User: An arginine juts from one helix of my target, a type 11 methyltransferase from Kyrpidia, toward acidic side chains on a 92-residue minibinder.

The target sequence is: MGHRFHPDHMDRLLGEERRGVLPPDRILDLLAPNPADTVADIGAGPGYFTLPLAERTQGTVYAIDVEPRMLEVLQSRWPGGMPARVRPLVGAADDLPLPDGSVDRLLYSLVLHEVDALDEALQEARRVLRLNGRMVVIEWHPEATDQKGPPKQERLNPDRLAQQMMRCGLKVESLLDVSAFHYALVAAPQTHAR

The starting binder is: MEYELPKPPGLSDEDWEELRAEVIDTLEALERMIRAYKDSLTELQKEHVHRRVFRRTFYIVRKFGEEHGIDPEIYRAKLQQYADEFKEILEQ

Structure prediction before any mutation:
Amino acid sequence: MGHRFHPDHMDRLLGEERRGVLPPDRILDLLAPNPADTVADIGAGPGYFTLPLAERTQGTVYAIDVEPRMLEVLQSRWPGGMPARVRPLVGAADDLPLPDGSVDRLLYSLVLHEVDALDEALQEARRVLRLNGRMVVIEWHPEATDQKGPPKQERLNPDRLAQQMMRCGLKVESLLDVSAFHYALVAAPQTHAR
Amino acid sequence: MEYELPKPPGLSDEDWEELRAEVIDTLEALERMIRAYKDSLTELQKEHVHRRVFRRTFYIVRKFGEEHGIDPEIYRAKLQQYADEFKEILEQ
């Protein structure tokens, strides 16, 4: 994702290469939303994960992005109109427009490497996630050699990210590769703030 | 609402038009989103809309200023004025 909005480039990136490399069902199986769950897609962009999330739950689906024009693209992707339970909101990862303990499933797809205040973003994730909730983070592998992702310097080392998450009250339950270029961290709130 | 962004001294017309377009397009998109969804926002969400509008638009000018040597503070008052006008949108 570039820093400027370019809808023609975004459609190309979402249509072909992402589906072949990072199929939504694989990620959504890790997130494992239940049929009544409230879910939030952080850094939703034009809705690559938002749309299939809305098929997995009848609860509220928050699509959150700093860029309102991405959310307009997302809204336009529903041929019969976007369901009312899908809620686009303009917001930053370190300042989520969501109440405490309001989200059962929280997805960060290819967004945390763009956040200036990563600790604040992880604190916000912990704040909004319900005690029995689950969080999935997808990020670019620091050693992957493809040219599509951010520069190597902007990539987040998965072990360090997991430790940062744990310092912010998020127990990391697994780290796994989900493509040749991406890893996923699966986390939940620490249930014993000892 | 109608938005305007002043051209700072020393910035090329091309660079200024790029900044201007990005800021104004962002403000117009924010306005469209808020008007479309205001009835579905909680009171907590409504209370912070103007702050998030300011924060987003000021981030754009700050990043542009870091790249082009422009002091983003020249835009603070105007961007704050525009952000505050979103309170009126929420009241309509």

How do they fit together?

Advisor: All structures and binding effects here are computed, not measured in a laboratory. That arginine is the target's R69. The binder's first helix runs past it and the neighbouring P68, while its second helix faces the target's loops around V66 and D94 to P97. Each candidate is compared with the parent sequence, meaning the best design so far.

User: Binder D25 forms a salt bridge with target R69. What does D25E do?

Advisor: It is expected to enhance affinity, so E25 enters the parent sequence. The salt bridge remains, and the extra methylene may let the carboxylate meet the arginine with less strain.

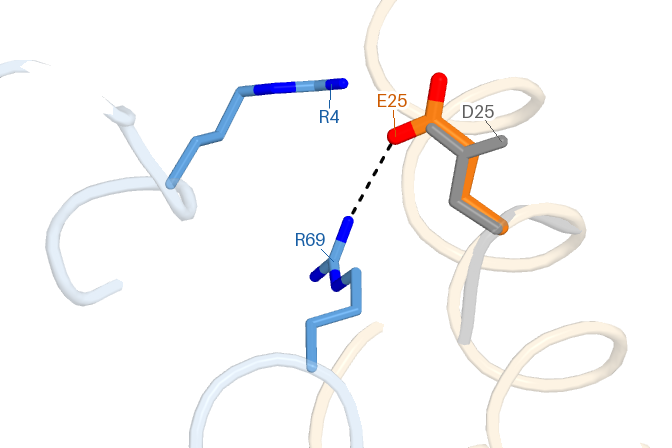
D25E beside target R4 and R69, with the old side chain in gray, the new one in orange and target residues in blue. Throughout, dashed lines are the polar contacts of just the one model drawn; the text counts only contacts that most of the models share.

User: Binder E22, on the same helix, also pairs with R69, rests against target R4 and lies near the like-charged target E67. What about E22D?

Advisor: Computed binding goes down sharply, and E22 stays. Aspartate keeps the R69 bridge but loses R4, and binder A29 slips away from R69. The shorter side chain probably cannot serve both arginines.

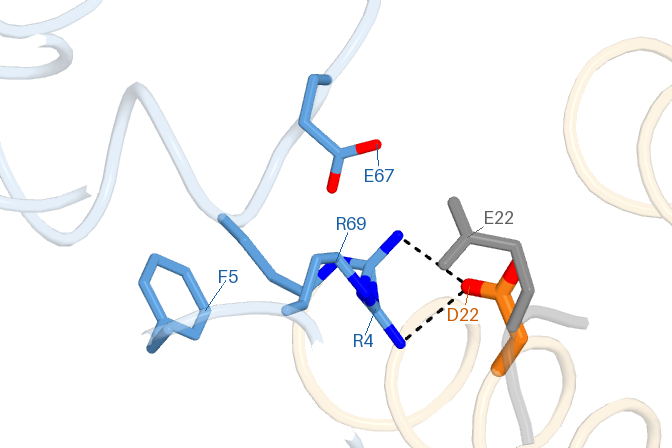
E22D with target R4, F5, E67 and R69.

User: On the second helix, binder R51 makes a salt bridge with target D95. How does R51H fare?

Advisor: The modelled interface deteriorates, so R51 is retained. Histidine only grazes D95, and binder E22 loses touch with target R4. Being shorter and mostly neutral, histidine is likely a poor substitute in this ion pair.

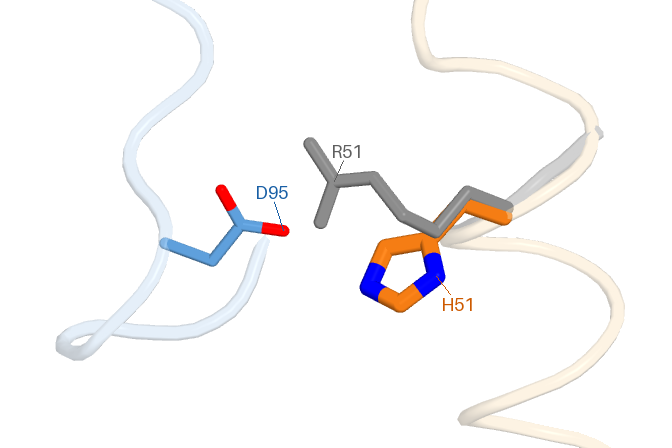
R51H with target D95.

User: Back at binder E22, between the target's R4, R69 and E67, what happens with E22Q?

Advisor: This mutation is expected to reduce affinity greatly and is dropped. The prediction no longer places the binder reliably. Glutamine has the length without the charge, which suggests that attraction to the arginines outweighs any repulsion from target E67.

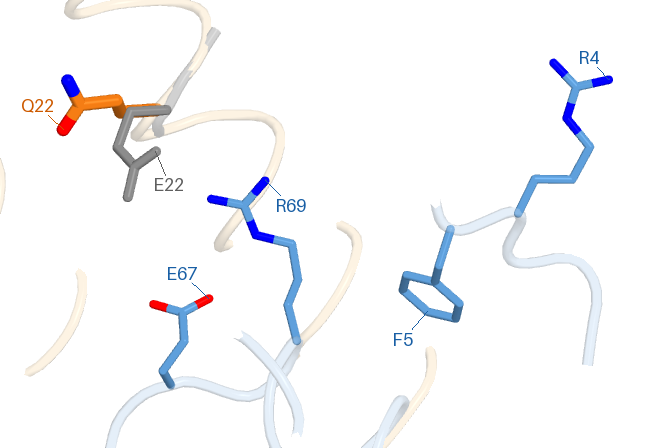
E22Q with target R4, F5, E67 and R69.

User: Binder I60, in the second helix, has no lasting contact with the target. And I60V?

Advisor: Computed binding goes down, and I60 remains. Valine makes no lasting contact either, though binder E22 comes away from target R4. The contacts at position 60 do not explain the loss; altered packing within the binder is one possibility.

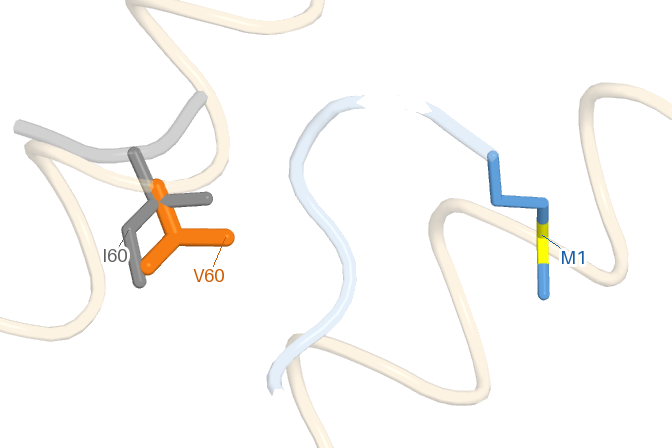
I60V with target M1.

User: The binder has its own E67, which just brushes target M1. What comes of E67Y?

Advisor: The modelled interface is about as good as before, and the parent sequence stands. Tyrosine finds no stable partner. Elsewhere, binder L44 gains target P97 and binder R56 pairs with target D8, while binder R52 trades P97 for V90 and E22 loses R4. These shifts may simply cancel.

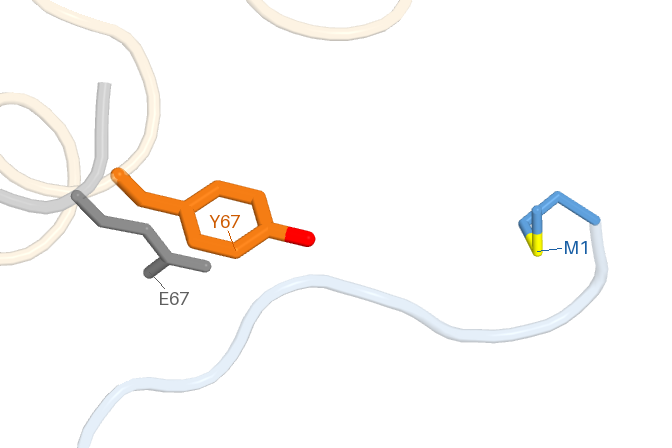
Binder mutation E67Y with target M1.

User: What about E22R, replacing the binder glutamate that meets target R4 and R69 and sits near target E67?

Advisor: Computed binding falls steeply, so the glutamate stays. No dependable bound arrangement emerges. Arginine could in principle pair with target E67, but it would also face the target's arginines. Together with E22D and E22Q, this implies that the position needs both negative charge and reach.

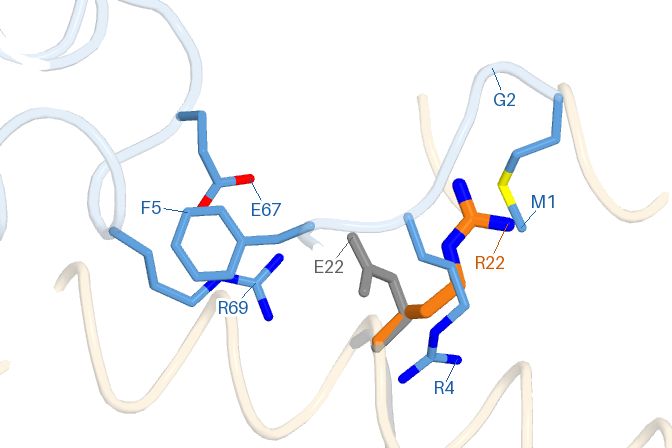
E22R overlaid on the parent's pose, with target M1, G2, R4, F5, E67 and R69.

User: Binder E18, a turn earlier in the first helix, lies against target R4. What is predicted for E18R?

Advisor: A large reduction in affinity is expected, and the candidate is set aside. R18 holds no consistent contact with the target. A positive charge is plausibly repelled by R4, where glutamate is complementary.

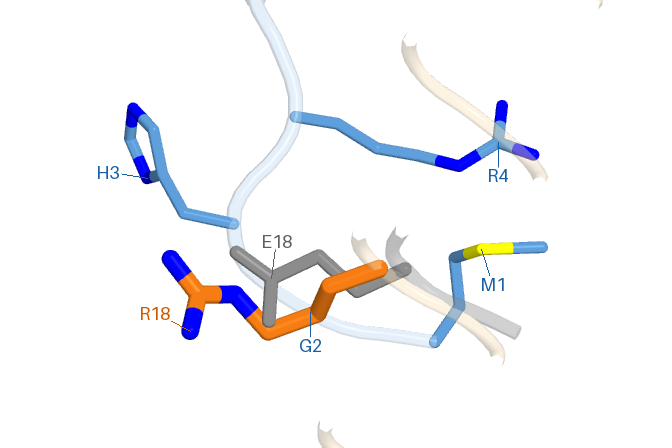
E18R with target M1, G2, H3 and R4.

User: Binder L41, in the loop between the helices, lightly touches target R87 and L89. How does L41A do?

Advisor: The modelled interface deteriorates badly, and L41 is kept. The binder's placement becomes uncertain. Such light contacts hardly account for that, so the leucine may support the turn that positions the helices.

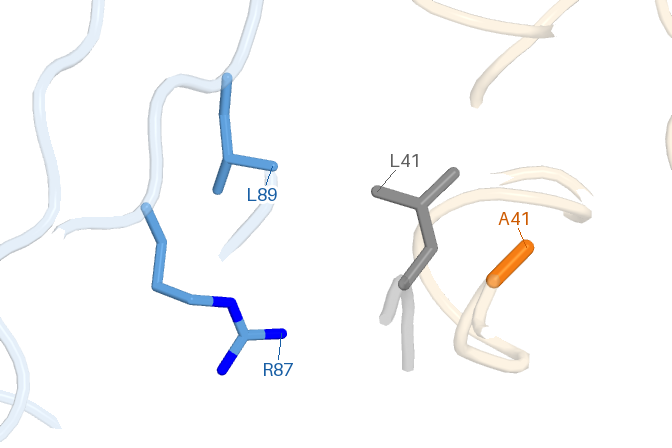
L41A overlaid on the parent's pose, with target R87 and L89.

User: Binder A36, late in the first helix, has no regular partner on the target. What does A36Q give?

Advisor: Computed binding goes up, and Q36 joins E25 in the parent sequence. Glutamine hydrogen-bonds to target Q75, probably helping by reaching a polar group that alanine cannot. Binder E25, M33 and L44 also settle against target R69, P68 and P97 respectively, although binder R52 and R55 give up some contacts in the D94 to P97 loop.

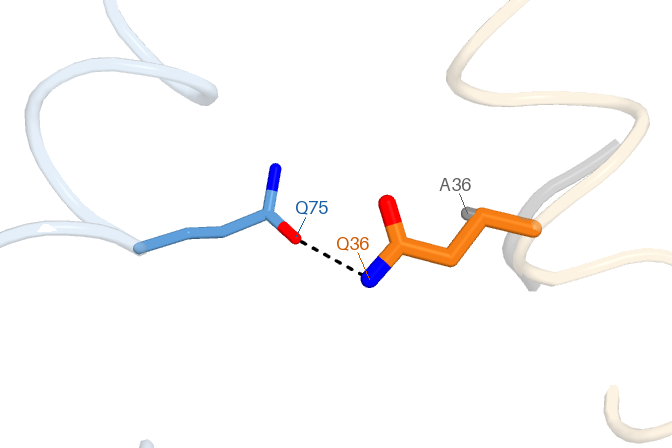
A36Q with target Q75.

User: Binder L44, early in the second helix, now sits against target P97 and L98. What about L44F?

Advisor: The modelled interface improves, so F44 is carried forward. The ring keeps those partners and extends to target P99, likely covering this nonpolar patch more fully. Among other shifts, binder T26 hydrogen-bonds to target R69 and binder R52 regains P97, while binder H48 loses its packing with D95.

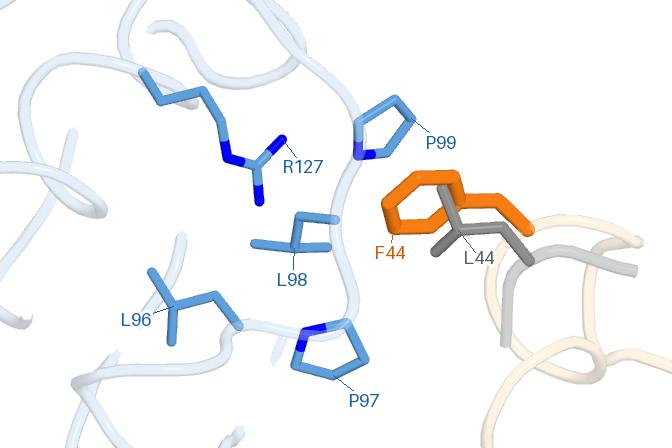
L44F with target L96, P97, L98, P99 and R127.

User: Binder A29, midway along the first helix, nestles against target P68 and R69. How does A29V compare?

Advisor: It is expected to reduce affinity, and alanine stays. Valine touches both residues and target E72 as well, but the hydrogen bond from binder T26 to R69 disappears. Its branched side chain may crowd a tight spot, so added contact need not mean a better fit.

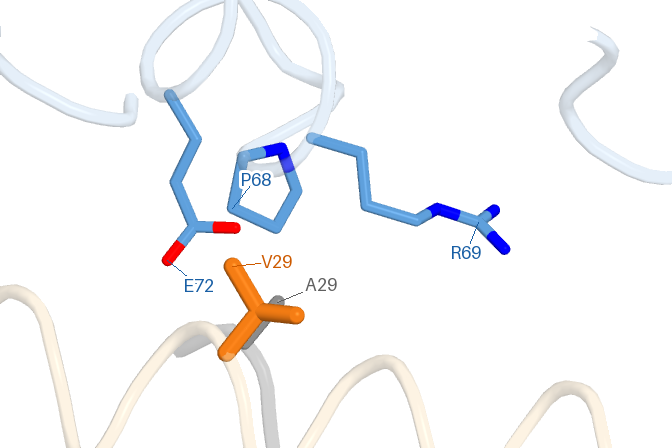
A29V with target P68, R69 and E72.

User: One turn along, binder M33 leans on target L71. What happens with M33R?

Advisor: Computed binding drops heavily, so M33 is retained. The model cannot settle on a bound position. Arginine presumably brings a charge into the nonpolar surface around target L71, P68 and V90, where shedding water is costly.

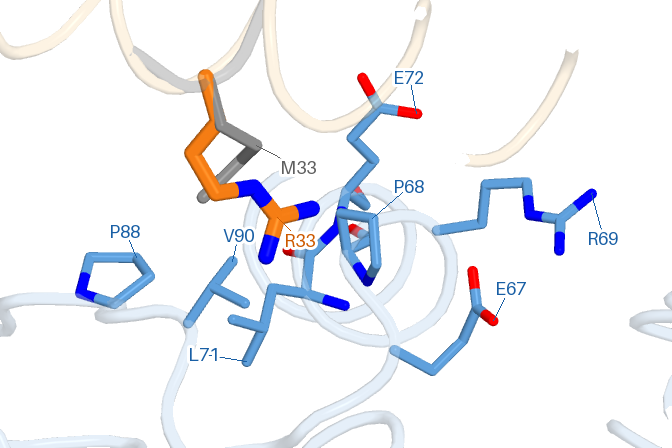
M33R overlaid on the parent's pose, with target E67, P68, R69, L71, E72, P88 and V90.

User: Binder R52, in the second helix, forms a salt bridge with target D95, hydrogen-bonds to its backbone and contacts P97. And R52H?

Advisor: This mutation is expected to enhance affinity, and H52 becomes part of the parent sequence. Histidine switches partners, hydrogen-bonding to the backbone of target V66 and fitting against V66, V90 and G91. Binder R56 loses its own bond to that backbone, while binder E22 gains a salt bridge with target R4. The compact ring seems to suit this niche, and binder R51 and R55 still supply charge for D95.

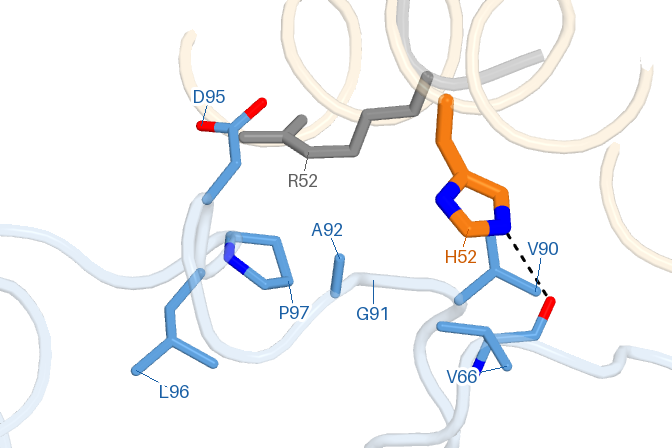
R52H with target V66, V90, G91, A92, D95, L96 and P97.

User: Returning to binder A29, against target P68 and R69, what does A29K do?

Advisor: The modelled interface deteriorates severely, leaving the parent sequence unchanged. No trustworthy docking remains. As with valine, extra bulk probably fits poorly, and lysine also puts positive charge beside R69.

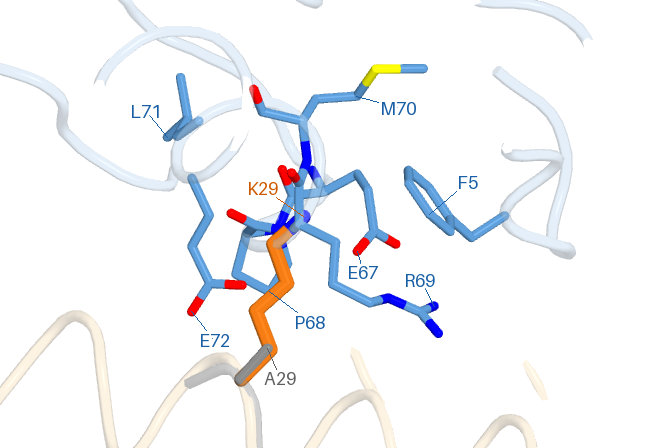
A29K overlaid on the parent's pose, with target F5, E67, P68, R69, M70, L71 and E72.

User: Binder Y37, late in the first helix, hydrogen-bonds to target Q75 and lies against P88. What about Y37Q?

Advisor: Computed binding is essentially unchanged, and Y37 stays. Glutamine bonds to the backbone of P88 instead, while binder E22 loses its salt bridge with target R4. The new hydrogen bond may make up for the lost contacts.

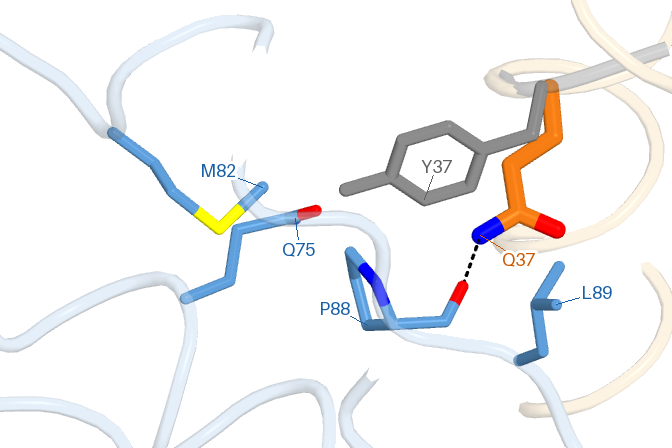
Y37Q with target Q75, M82, P88 and L89.

User: Binder R55, in the second helix, forms salt bridges with target D94 and D95. How does R55L fare?

Advisor: Expected affinity holds about level, so the parent sequence keeps R55. Leucine merely skims D95, while binder T26 gains contact with target P68 and binder E18 swaps a backbone hydrogen bond to R4 for a salt bridge. The lost ion pairs may be exposed to water and worth little, or those gains may offset them.

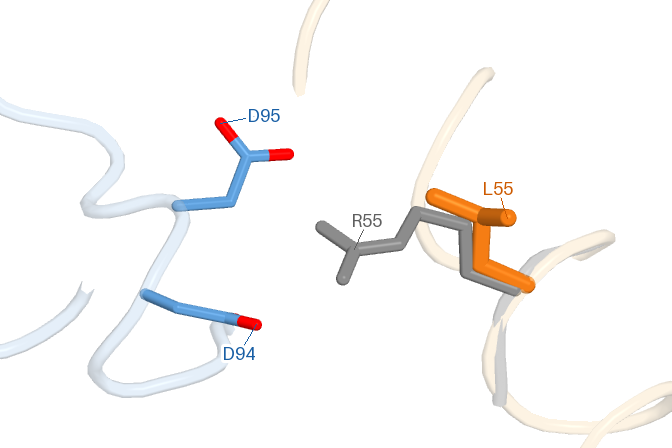
R55L with target D94 and D95.

User: Which design comes out best overall?

Advisor: The one carrying D25E+A36Q+L44F+R52H. Its computed binding is far above that of the starting binder, and its interface is predicted with confidence.

Its sequence is: MEYELPKPPGLSDEDWEELRAEVIETLEALERMIRQYKDSLTEFQKEHVHRHVFRRTFYIVRKFGEEHGIDPEIYRAKLQQYADEFKEILEQ

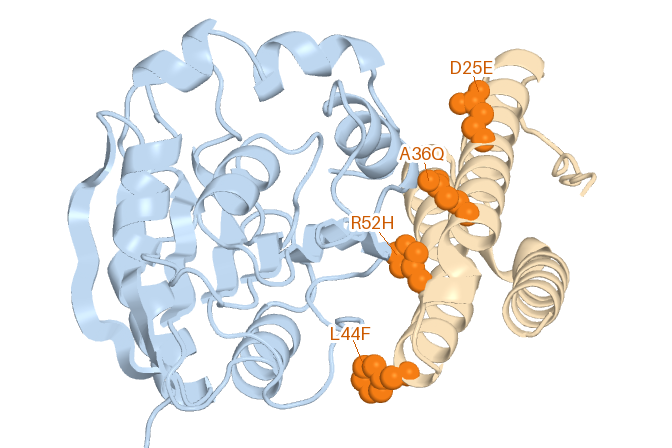
The whole final complex, with the target in pale blue, the binder in pale orange and side chains that differ from the start as orange spheres.

User: What does this target want from a binder?

Advisor: Along the first helix, the predictions favor glutamates at binder positions 18, 22 and 25, facing target R4 and R69. Position 22 appears to need both length and charge. Further along, they favor a small alanine at 29 against target P68, a nonpolar methionine at 33 by target L71, and a glutamine at 36 to reach target Q75.

On the second helix, they favor phenylalanine at 44 over target P97 to P99, arginine at 51 for target D95, and histidine at 52 against target V66, V90 and G91. Binder positions 37, 55 and 67 tolerate the substitutions tried.

The changes to avoid, by these predictions, are positive charge at binder positions 18, 22, 29 or 33, extra bulk at 29, and trimming binder L41 or I60, which seem to matter despite having little contact with the target.